# Minibinder variants against a carboxymuconolactone decarboxylase-like protein

The binder covers two helical stretches of its target, a bacterial carboxymuconolactone decarboxylase-like domain-containing protein, along with the loop that follows the second stretch. This surface mixes nonpolar side chains with polar and charged ones.

Target sequence: MAVDKDAELQRVTNLRGFRYGLHDFLAEVDPDFLKAVNDTVESQYINTQVLDRKTKELAIIVACISQVDLASHLQIHIHAAVQAGATGEEILSMINLVGDWIGHVARIRALEAWRIYFRPDLPTIDRVIELRESE

Starting minibinder, 66 residues: SVIYEYEQNRDFVYNIFGEAYAKEFDAMFAKVMEIVKANGYTEEEAAKEFRKHAYEFMKYVEKANQ

Predicted starting complex, target first:
């Protein structure tokens, strides 16, 4: 029986609370794999509860920070962590800690994503404000 | 610049909350730029005005998607 891609797309939202561009892409090009992804999410993310949802999302953020990643992938998991009960303070603390282990460049990228979500009232960190004059 | 910050935040809104909210964000920015023009704001003043509205927008969209 062929996989019902529309049903598997709705299943993404039911399981995760959001739908990411990857899911729409897989529905079009490999709906069998989309179903496999949903089966894994149901097993490991939903039904396995050794770690709660918040802790799982915080771990996923660490993974996103530690690798070359699509900008939106880190962004969606910050949102997912908030939906699972993480506070901005908790996410900020984690970014700062993890940066000591994986590098300041990765930390800076994560801090800008954090700023846009939680404190867009603050200026972008991606700019030079002042340079010391040459002597 | 205010344009750079608008584009960053717009991309974030689009990526997380989708095109409909990104279009609302665009409408908010258009209103900010009307205020900027009407008051002759400097670049820094424009950026501060934008950031105030961006903060309220993120609070709105987060609440709408609880």
């Amino acid at each position: 029986m062929a996989v019902d891609k529309d049903a598997e797309l709705q299943r993404v939202t039911n399981l995760r609370g959001f739908r990411y561009g990857l899911h729409d892409f897989l529905a079009e090009v490999d709906p069998d794999f989309l179903k496999a992804v949903n089966d894994t999410v149901e097993s490991q993310y939903i039904n396995t509860q050794v770690l709660d949802r918040k802790t799982k999302e915080l771990a996923i953020i660490v993974a996103c920070i530690s690798q070359v990643d699509l900008a939106s992938h880190l962004q969606i998991h910050i949102h997912a962590a908030v939906q699972a009960g993480a506070t901005g303070e908790e996410i900020l603390s984690m970014i700062n800690l993890v940066g000591d282990w994986i590098g300041h460049v990765a930390r800076i990228r994560a801090l800008e994503a954090w700023r846009i979500y939680f404190r867009p009232d603050l200026p972008t960190i991606d700019r030079v404000i002042e340079l010391r004059e040459s002597e | 610049s205010v344009i750079y910050e608008y584009e960053q935040n717009r991309d974030f809104v689009y990526n997380i909350f989708g095109e409909a909210y990104a279009k609302e964000f665009d409408a908010m920015f258009a209103k900010v730029m009307e205020i900027v023009k009407a008051n002759g704001y400097t670049e820094e003043e424009a950026a501060k005005e934008f950031r105030k509205h961006a903060y309220e927008f993120m609070k709105y969209v987060e609440k709408a998607n609880q």

On the target, the site takes in helical residues from Ser72 to Gln83 and from Glu112 to Phe118, and loop residues from Arg119 to Arg127. The binder faces it with helices 1 and 3. All structures and binding outcomes here are computational estimates, and none has been measured. Each mutant is made from and compared with the baseline, the best design up to that point.

## Helices 1 and 3 along the target loop and helices

The Q8M mutant has predicted binding on par with that of the starting design, which remains the baseline. Binder Gln8, in helix 1, hydrogen-bonds to target Glu112 and Thr124 and rests against Ile116. Methionine gives up the hydrogen bonds but lies against Glu112 and Ile116, so its nonpolar contact may make up for the loss.

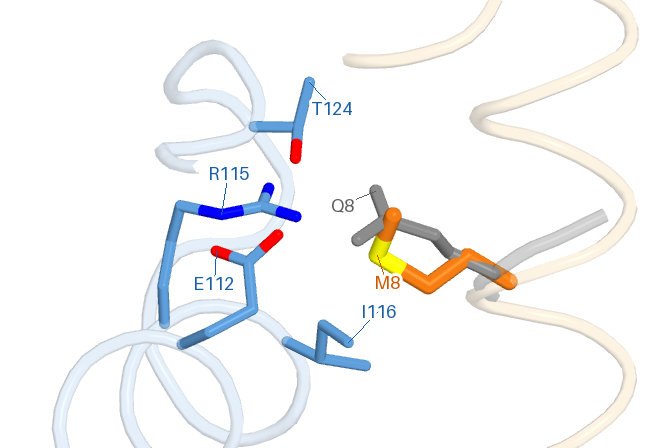
Q8M is shown with the old side chain in gray, the new one in orange, and target Glu112, Arg115, Ile116 and Thr124 in blue. Only one of the repeated predictions is pictured each time, with dashes for its possible hydrogen bonds; the discussion ignores those that don't recur across predictions.

Once E5R is made, the modelled interaction with the target is undermined, and the edit is dropped. Binder Glu5, in helix 1, sits against Thr124 in the target loop. The mutant cannot be placed reliably on the target, so it is unclear whether the reversed charge or the longer side chain is responsible.

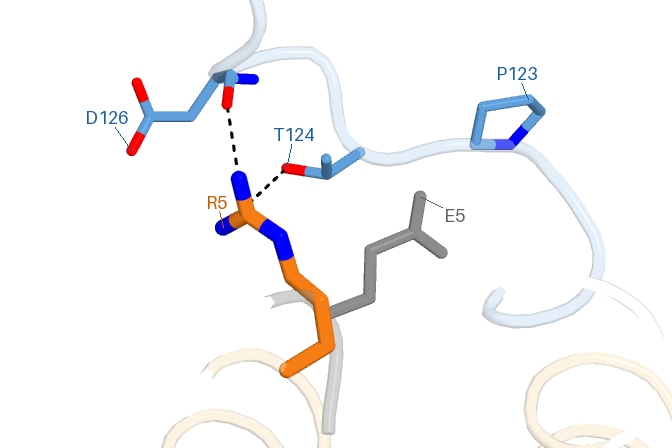
E5R is shown with target Pro123, Thr124 and Asp126.

With R51K, predicted binding goes down sharply. Binder Arg51, in helix 3, lies against target Asp121 and Pro123, close to the like charge of target Arg127. Lysine keeps the positive charge but yields no dependable model of the complex. This suggests that arginine's reach or its flat guanidinium group matters beyond charge alone.

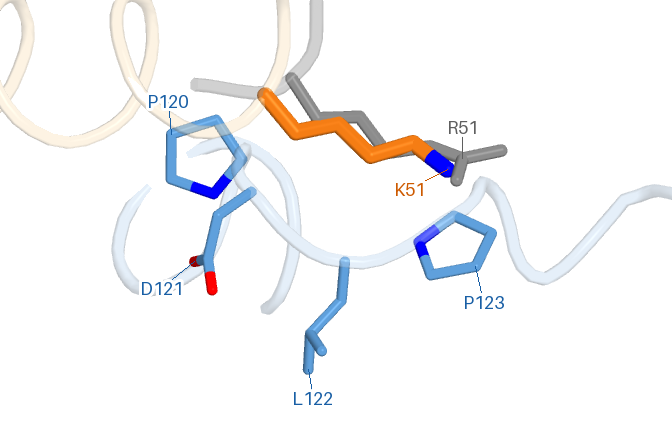
R51K is shown with target Pro120, Asp121, Leu122 and Pro123.

N15Y is expected to weaken binding. Binder Asn15, in helix 1, touches target Ser72 and hydrogen-bonds to Gln75. The mutant's position on the target is uncertain, but a bulky aromatic ring probably cannot reproduce the bond made by the short amide.

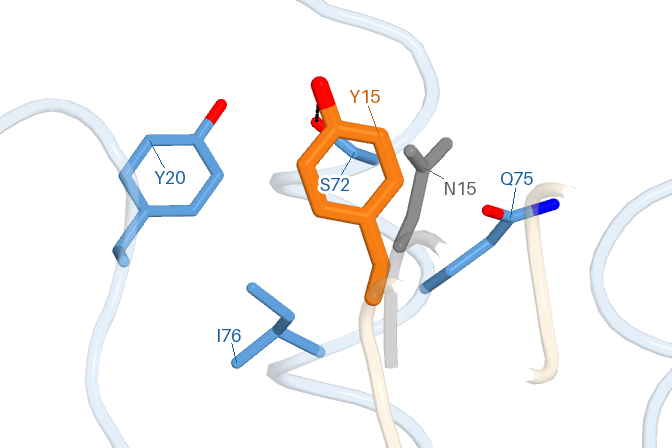
N15Y is shown with target Tyr20, Ser72, Gln75 and Ile76.

In the predictions, R51L is a large loss for binding. Leucine removes the like-charge pairing with target Arg127, yet no credible bound arrangement emerges. With lysine also faring badly, arginine's fit against target Asp121 and Pro123 seems to outweigh any repulsion, and Arg51 stays in the binder.

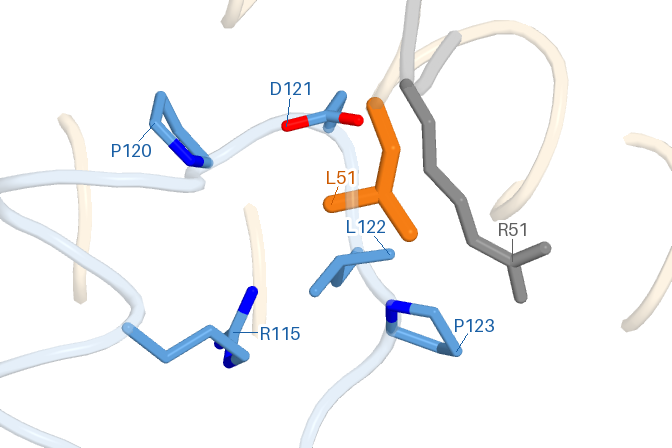
R51L is shown with target Arg115 and Pro120 through Pro123.

Computed binding strength for the F17Y+M58F mutant is lower than for the baseline. Binder Phe17, in helix 1, meets target His79, while binder Met58, in helix 3, lies against target Tyr117 and Pro120. One edit adds a hydroxyl and the other exchanges a flexible chain for a rigid ring. The new contacts are unresolved, and the loss cannot be assigned to either edit.

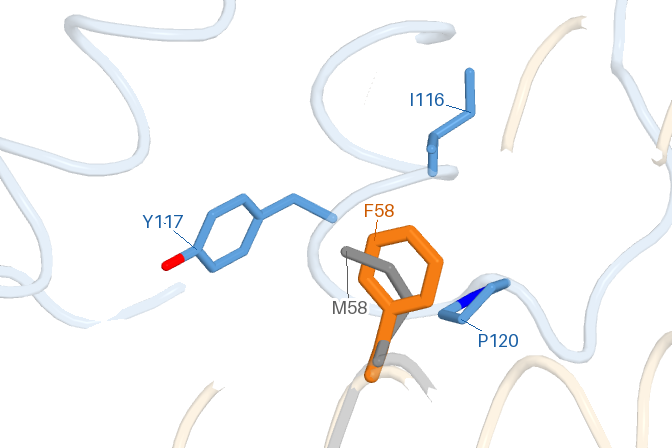
M58F is shown with target Ile116, Tyr117 and Pro120.

The A54I mutant has weaker predicted binding than the baseline. Binder Ala54, in helix 3, only grazes target Pro120. A branched isoleucine may need more room than this spot offers, although there is no trustworthy structure of the mutant complex to confirm it.

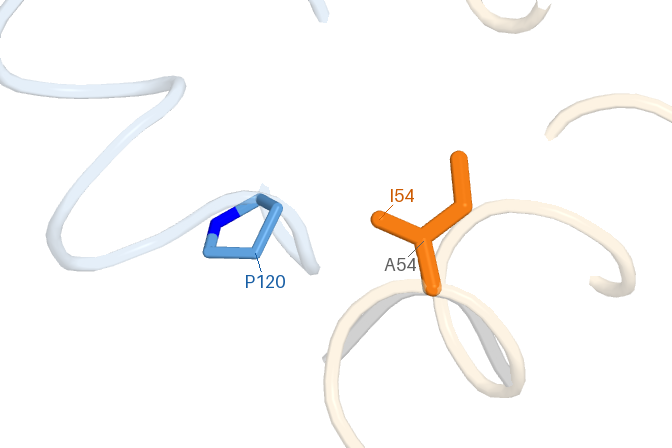
A54I is shown with target Pro120.

Once I16N is made, the predicted interaction is severely undermined. Binder Ile16, in helix 1, nestles among target Gln75, Ile76 and His79. Asparagine leaves the binder without a well-defined placement, plausibly because a polar amide is costly to bury where a hydrocarbon side chain covers the target helix.

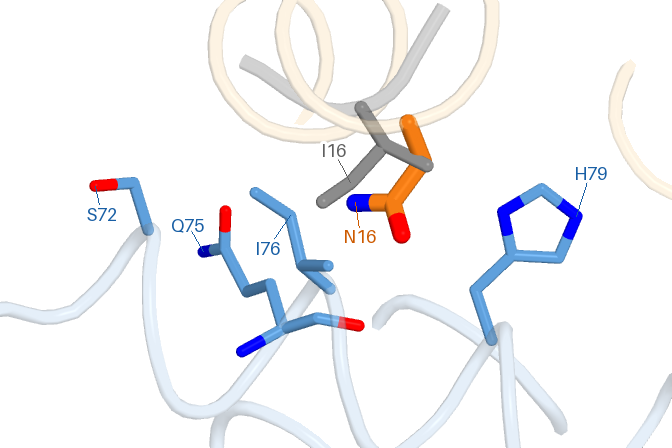
I16N is shown with target Ser72, Gln75, Ile76 and His79.

With E5V, computed binding goes down. Valine replaces the binder glutamate that touches target Thr124, and its own contacts cannot be established. Since arginine also loses ground here, the position may prefer an acidic side chain to a basic or nonpolar one. The starting design is still the baseline.

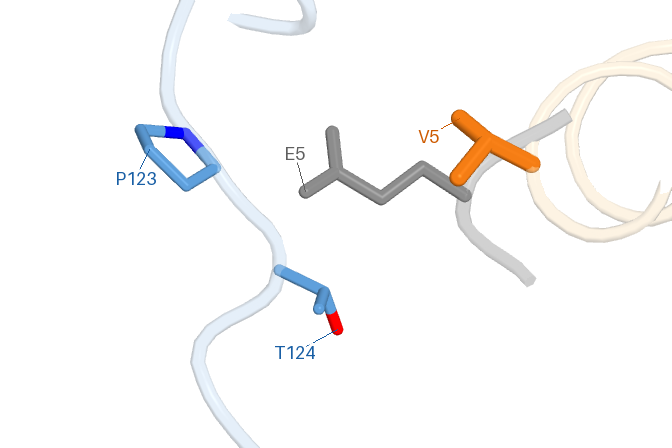
E5V is shown with target Pro123 and Thr124.

## Around target Ile116, Tyr117 and Pro120

N9V is expected to improve binding, and this mutant becomes the baseline. Binder residue 9, in helix 1, contacts target Ile116 as either asparagine or valine, but valine is probably the better partner for that nonpolar side chain. Binder Gln8 also gains a hydrogen bond to target Arg115, which may contribute.

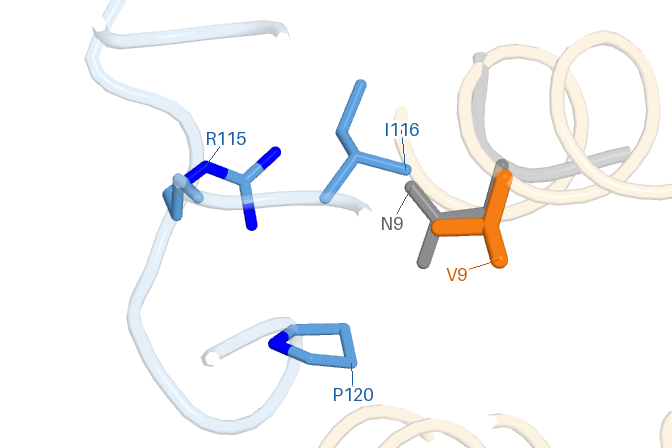
N9V is shown with target Arg115, Ile116 and Pro120.

As modelled, F12V makes little difference to binding and is not kept. Binder Phe12, in helix 1, spans target Gln75, Ala113, Ile116 and Tyr117, whereas valine reaches only Ile116. Binder Val9 also loses its contact with target Ile116, and hydrogen bonds disappear between binder Asn15 and target Gln75 and between the backbone of binder Asn65 and target Gln83. The contacts do not explain why so much can be lost at no evident cost.

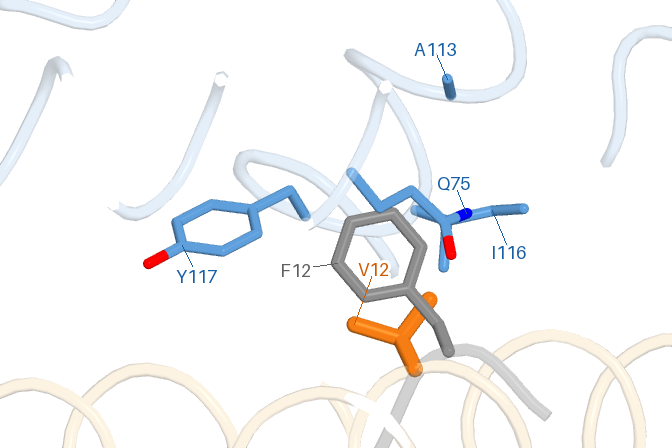
F12V is shown with target Gln75, Ala113, Ile116 and Tyr117.

Predicted binding strength for the F17W mutant is about level with the baseline, which keeps Phe17. Tryptophan retains the contact with target His79 and extends to Tyr117. Binder Glu62 shifts from leaning on target Tyr117 to hydrogen-bonding with it, while the backbone bond from binder Asn65 to target Gln83 is lost. These changes may roughly cancel.

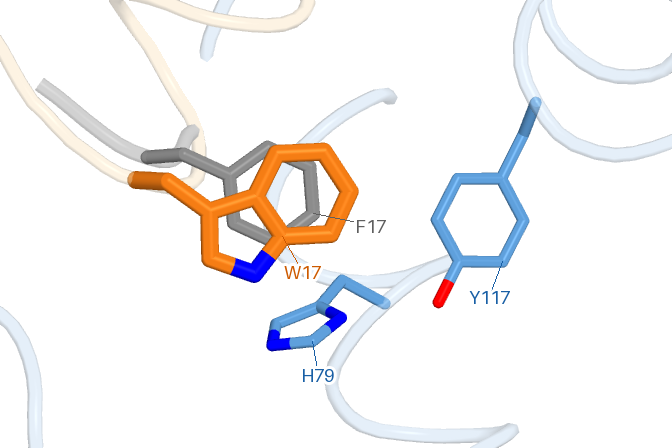
F17W is shown with target His79 and Tyr117.

The A54L mutant has far weaker predicted binding than the baseline. Alanine's light touch on target Pro120 gives way to a complex that cannot be modelled with confidence. Both leucine and isoleucine do poorly here, which suggests that binder helix 3 needs a small residue to sit close to the target loop.

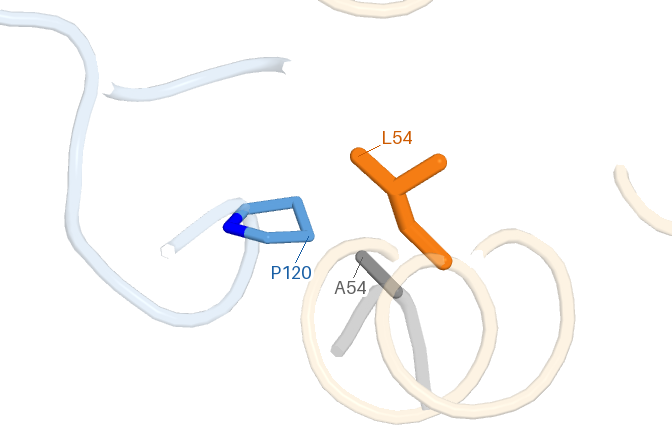
A54L is shown with target Pro120.

## The binder's C-terminal end and the middle of helix 1

Once D11Q+Q66Y is made, the computed interaction is weakened, and neither edit is kept. Binder Asp11, in helix 1, brushes target Gln75, while glutamine there finds no consistent partner. Binder residue 66, in the terminal loop, only skims target Gln83 before and after. Binder Gln8 loses its contact with target Ile116, and binder Asn65 its backbone bond to target Gln83. Those losses may account for the result, but neither edit can be singled out.

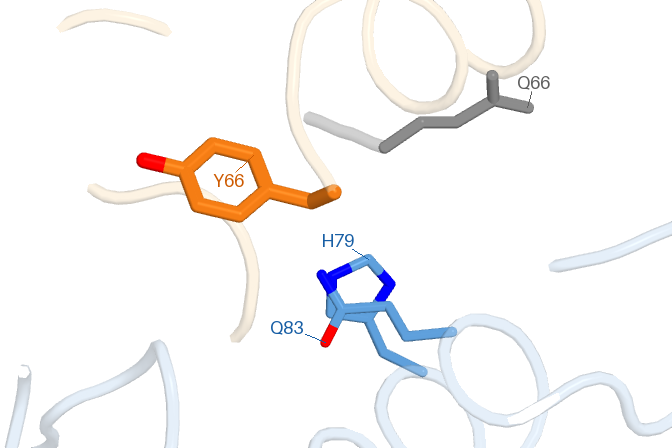
Q66Y is shown with target His79 and Gln83, with the old binder laid onto the new pose.

With E62Q, predicted binding goes up, and the edit joins N9V in the baseline. Binder residue 62, in helix 3, still rests against target Tyr117 and now also hydrogen-bonds to its backbone. The likely reason is that an amide can donate a hydrogen bond to a backbone carbonyl, which a charged carboxylate cannot.

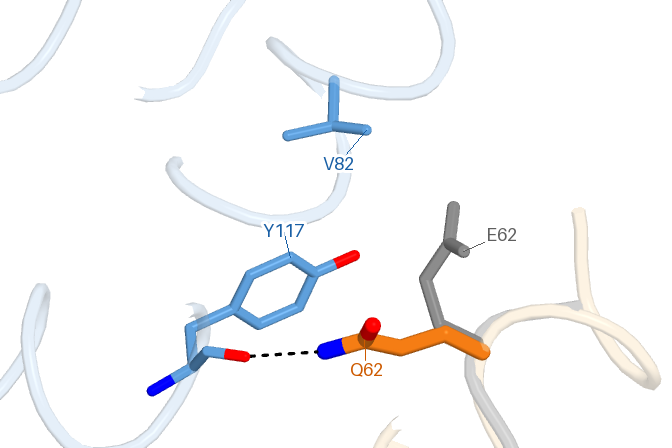
E62Q is shown with target Val82 and Tyr117.

F12A+Q66M is expected to improve binding, and both edits are carried forward. Binder Ala12 gives up the ring's broad contact and keeps only a faint touch on target Gln75 and Ile116. Binder Met66 settles against target Val82 and Gln83, where glutamine scarcely reaches Gln83. New hydrogen bonds link binder Glu5 to the backbone of target Thr124, and the backbone of binder Asn65 to target His79. Methionine may anchor the terminus and alanine may let helix 1 reseat, but neither edit is tested alone.

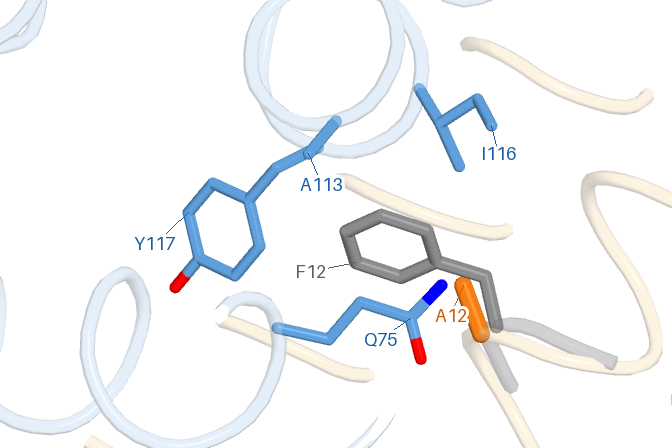
F12A is shown with target Gln75, Ala113, Ile116 and Tyr117.

In the predictions, Q62R is neutral for binding, so the baseline keeps Gln62. Arginine lies against target Tyr117 and bonds to its backbone just as glutamine does. This supports the idea that the position benefits from a hydrogen-bond donor, whether neutral or positive.

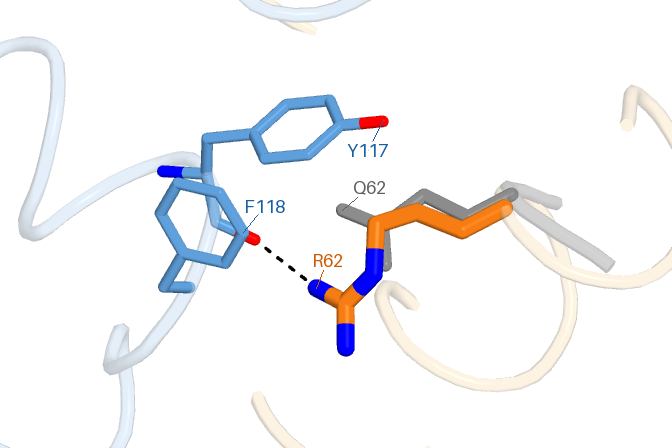
Q62R is shown with target Tyr117 and Phe118.

Modelled binding strength for the N15M mutant is lower than for the baseline, and the edit is dropped. Methionine keeps the contact with target Ser72 and adds Ile76, but forfeits the hydrogen bond to Gln75. Farther along helix 1, binder Tyr4 and Glu5 lose their bonds to target Asp126 and the Thr124 backbone, respectively. Together with N15Y, this suggests that the small polar amide helps position the helix.

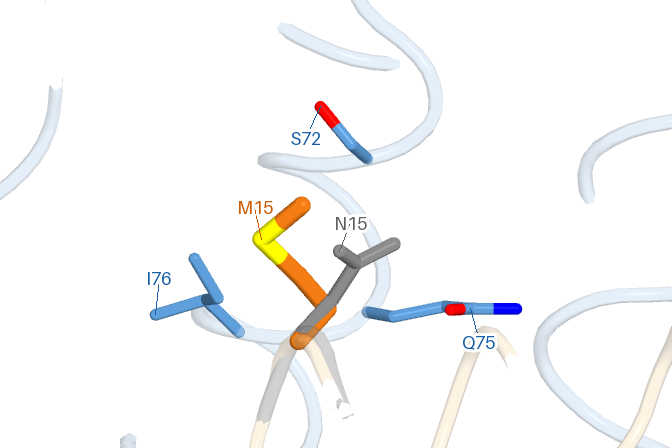
N15M is shown with target Ser72, Gln75 and Ile76.

## The interface as a whole

The best design of the series carries N9V+F12A+E62Q+Q66M. Its predicted binding is far better than that of the starting design, and its interface is modelled with confidence.

Final sequence: SVIYEYEQVRDAVYNIFGEAYAKEFDAMFAKVMEIVKANGYTEEEAAKEFRKHAYEFMKYVQKANM

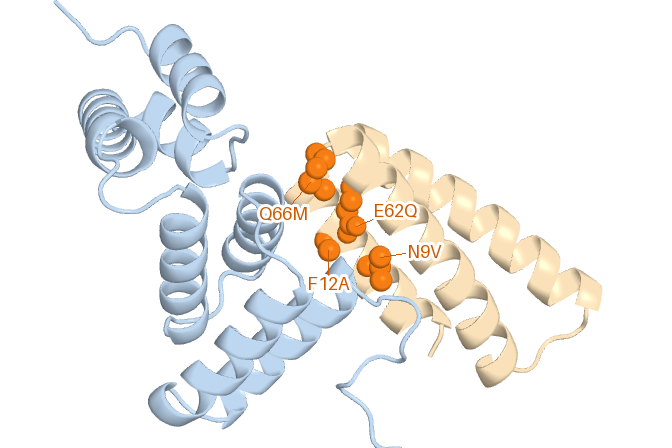
The final complex is shown with the target in pale blue, the binder in pale orange, and the side chains that differ from the start as orange spheres.

Along the target loop, the predictions favor arginine at binder position 51 against Asp121 and Pro123, and a small alanine at position 54 beside Pro120. On the first target helix, they favor a nonpolar isoleucine at binder position 16, which in the final model meets target Gln75 and His79 as well as Tyr117. The largest predicted losses come from edits at these three positions. Binder Tyr55 and Met58 add cover over target Pro120, although neither is varied alone.

Around these contacts, the favored design has polar side chains that form hydrogen bonds: binder Tyr4 with target Asp126, Glu5 with the Thr124 backbone, Gln8 with Glu112, Arg115 and Thr124, and Asn15 with Gln75. Binder position 62 does best with a donor, glutamine or arginine, for the backbone of target Tyr117, and position 9 with a nonpolar valine against target Ile116. Binder Ala12 and Met66 are favored as a pair. There is some latitude for methionine at position 8, valine at 12 and tryptophan at 17.

The predictions argue against lysine or leucine at binder position 51, added bulk at 54, a polar amide at 16, larger and less polar residues at 15, and arginine or valine in place of the glutamate at 5.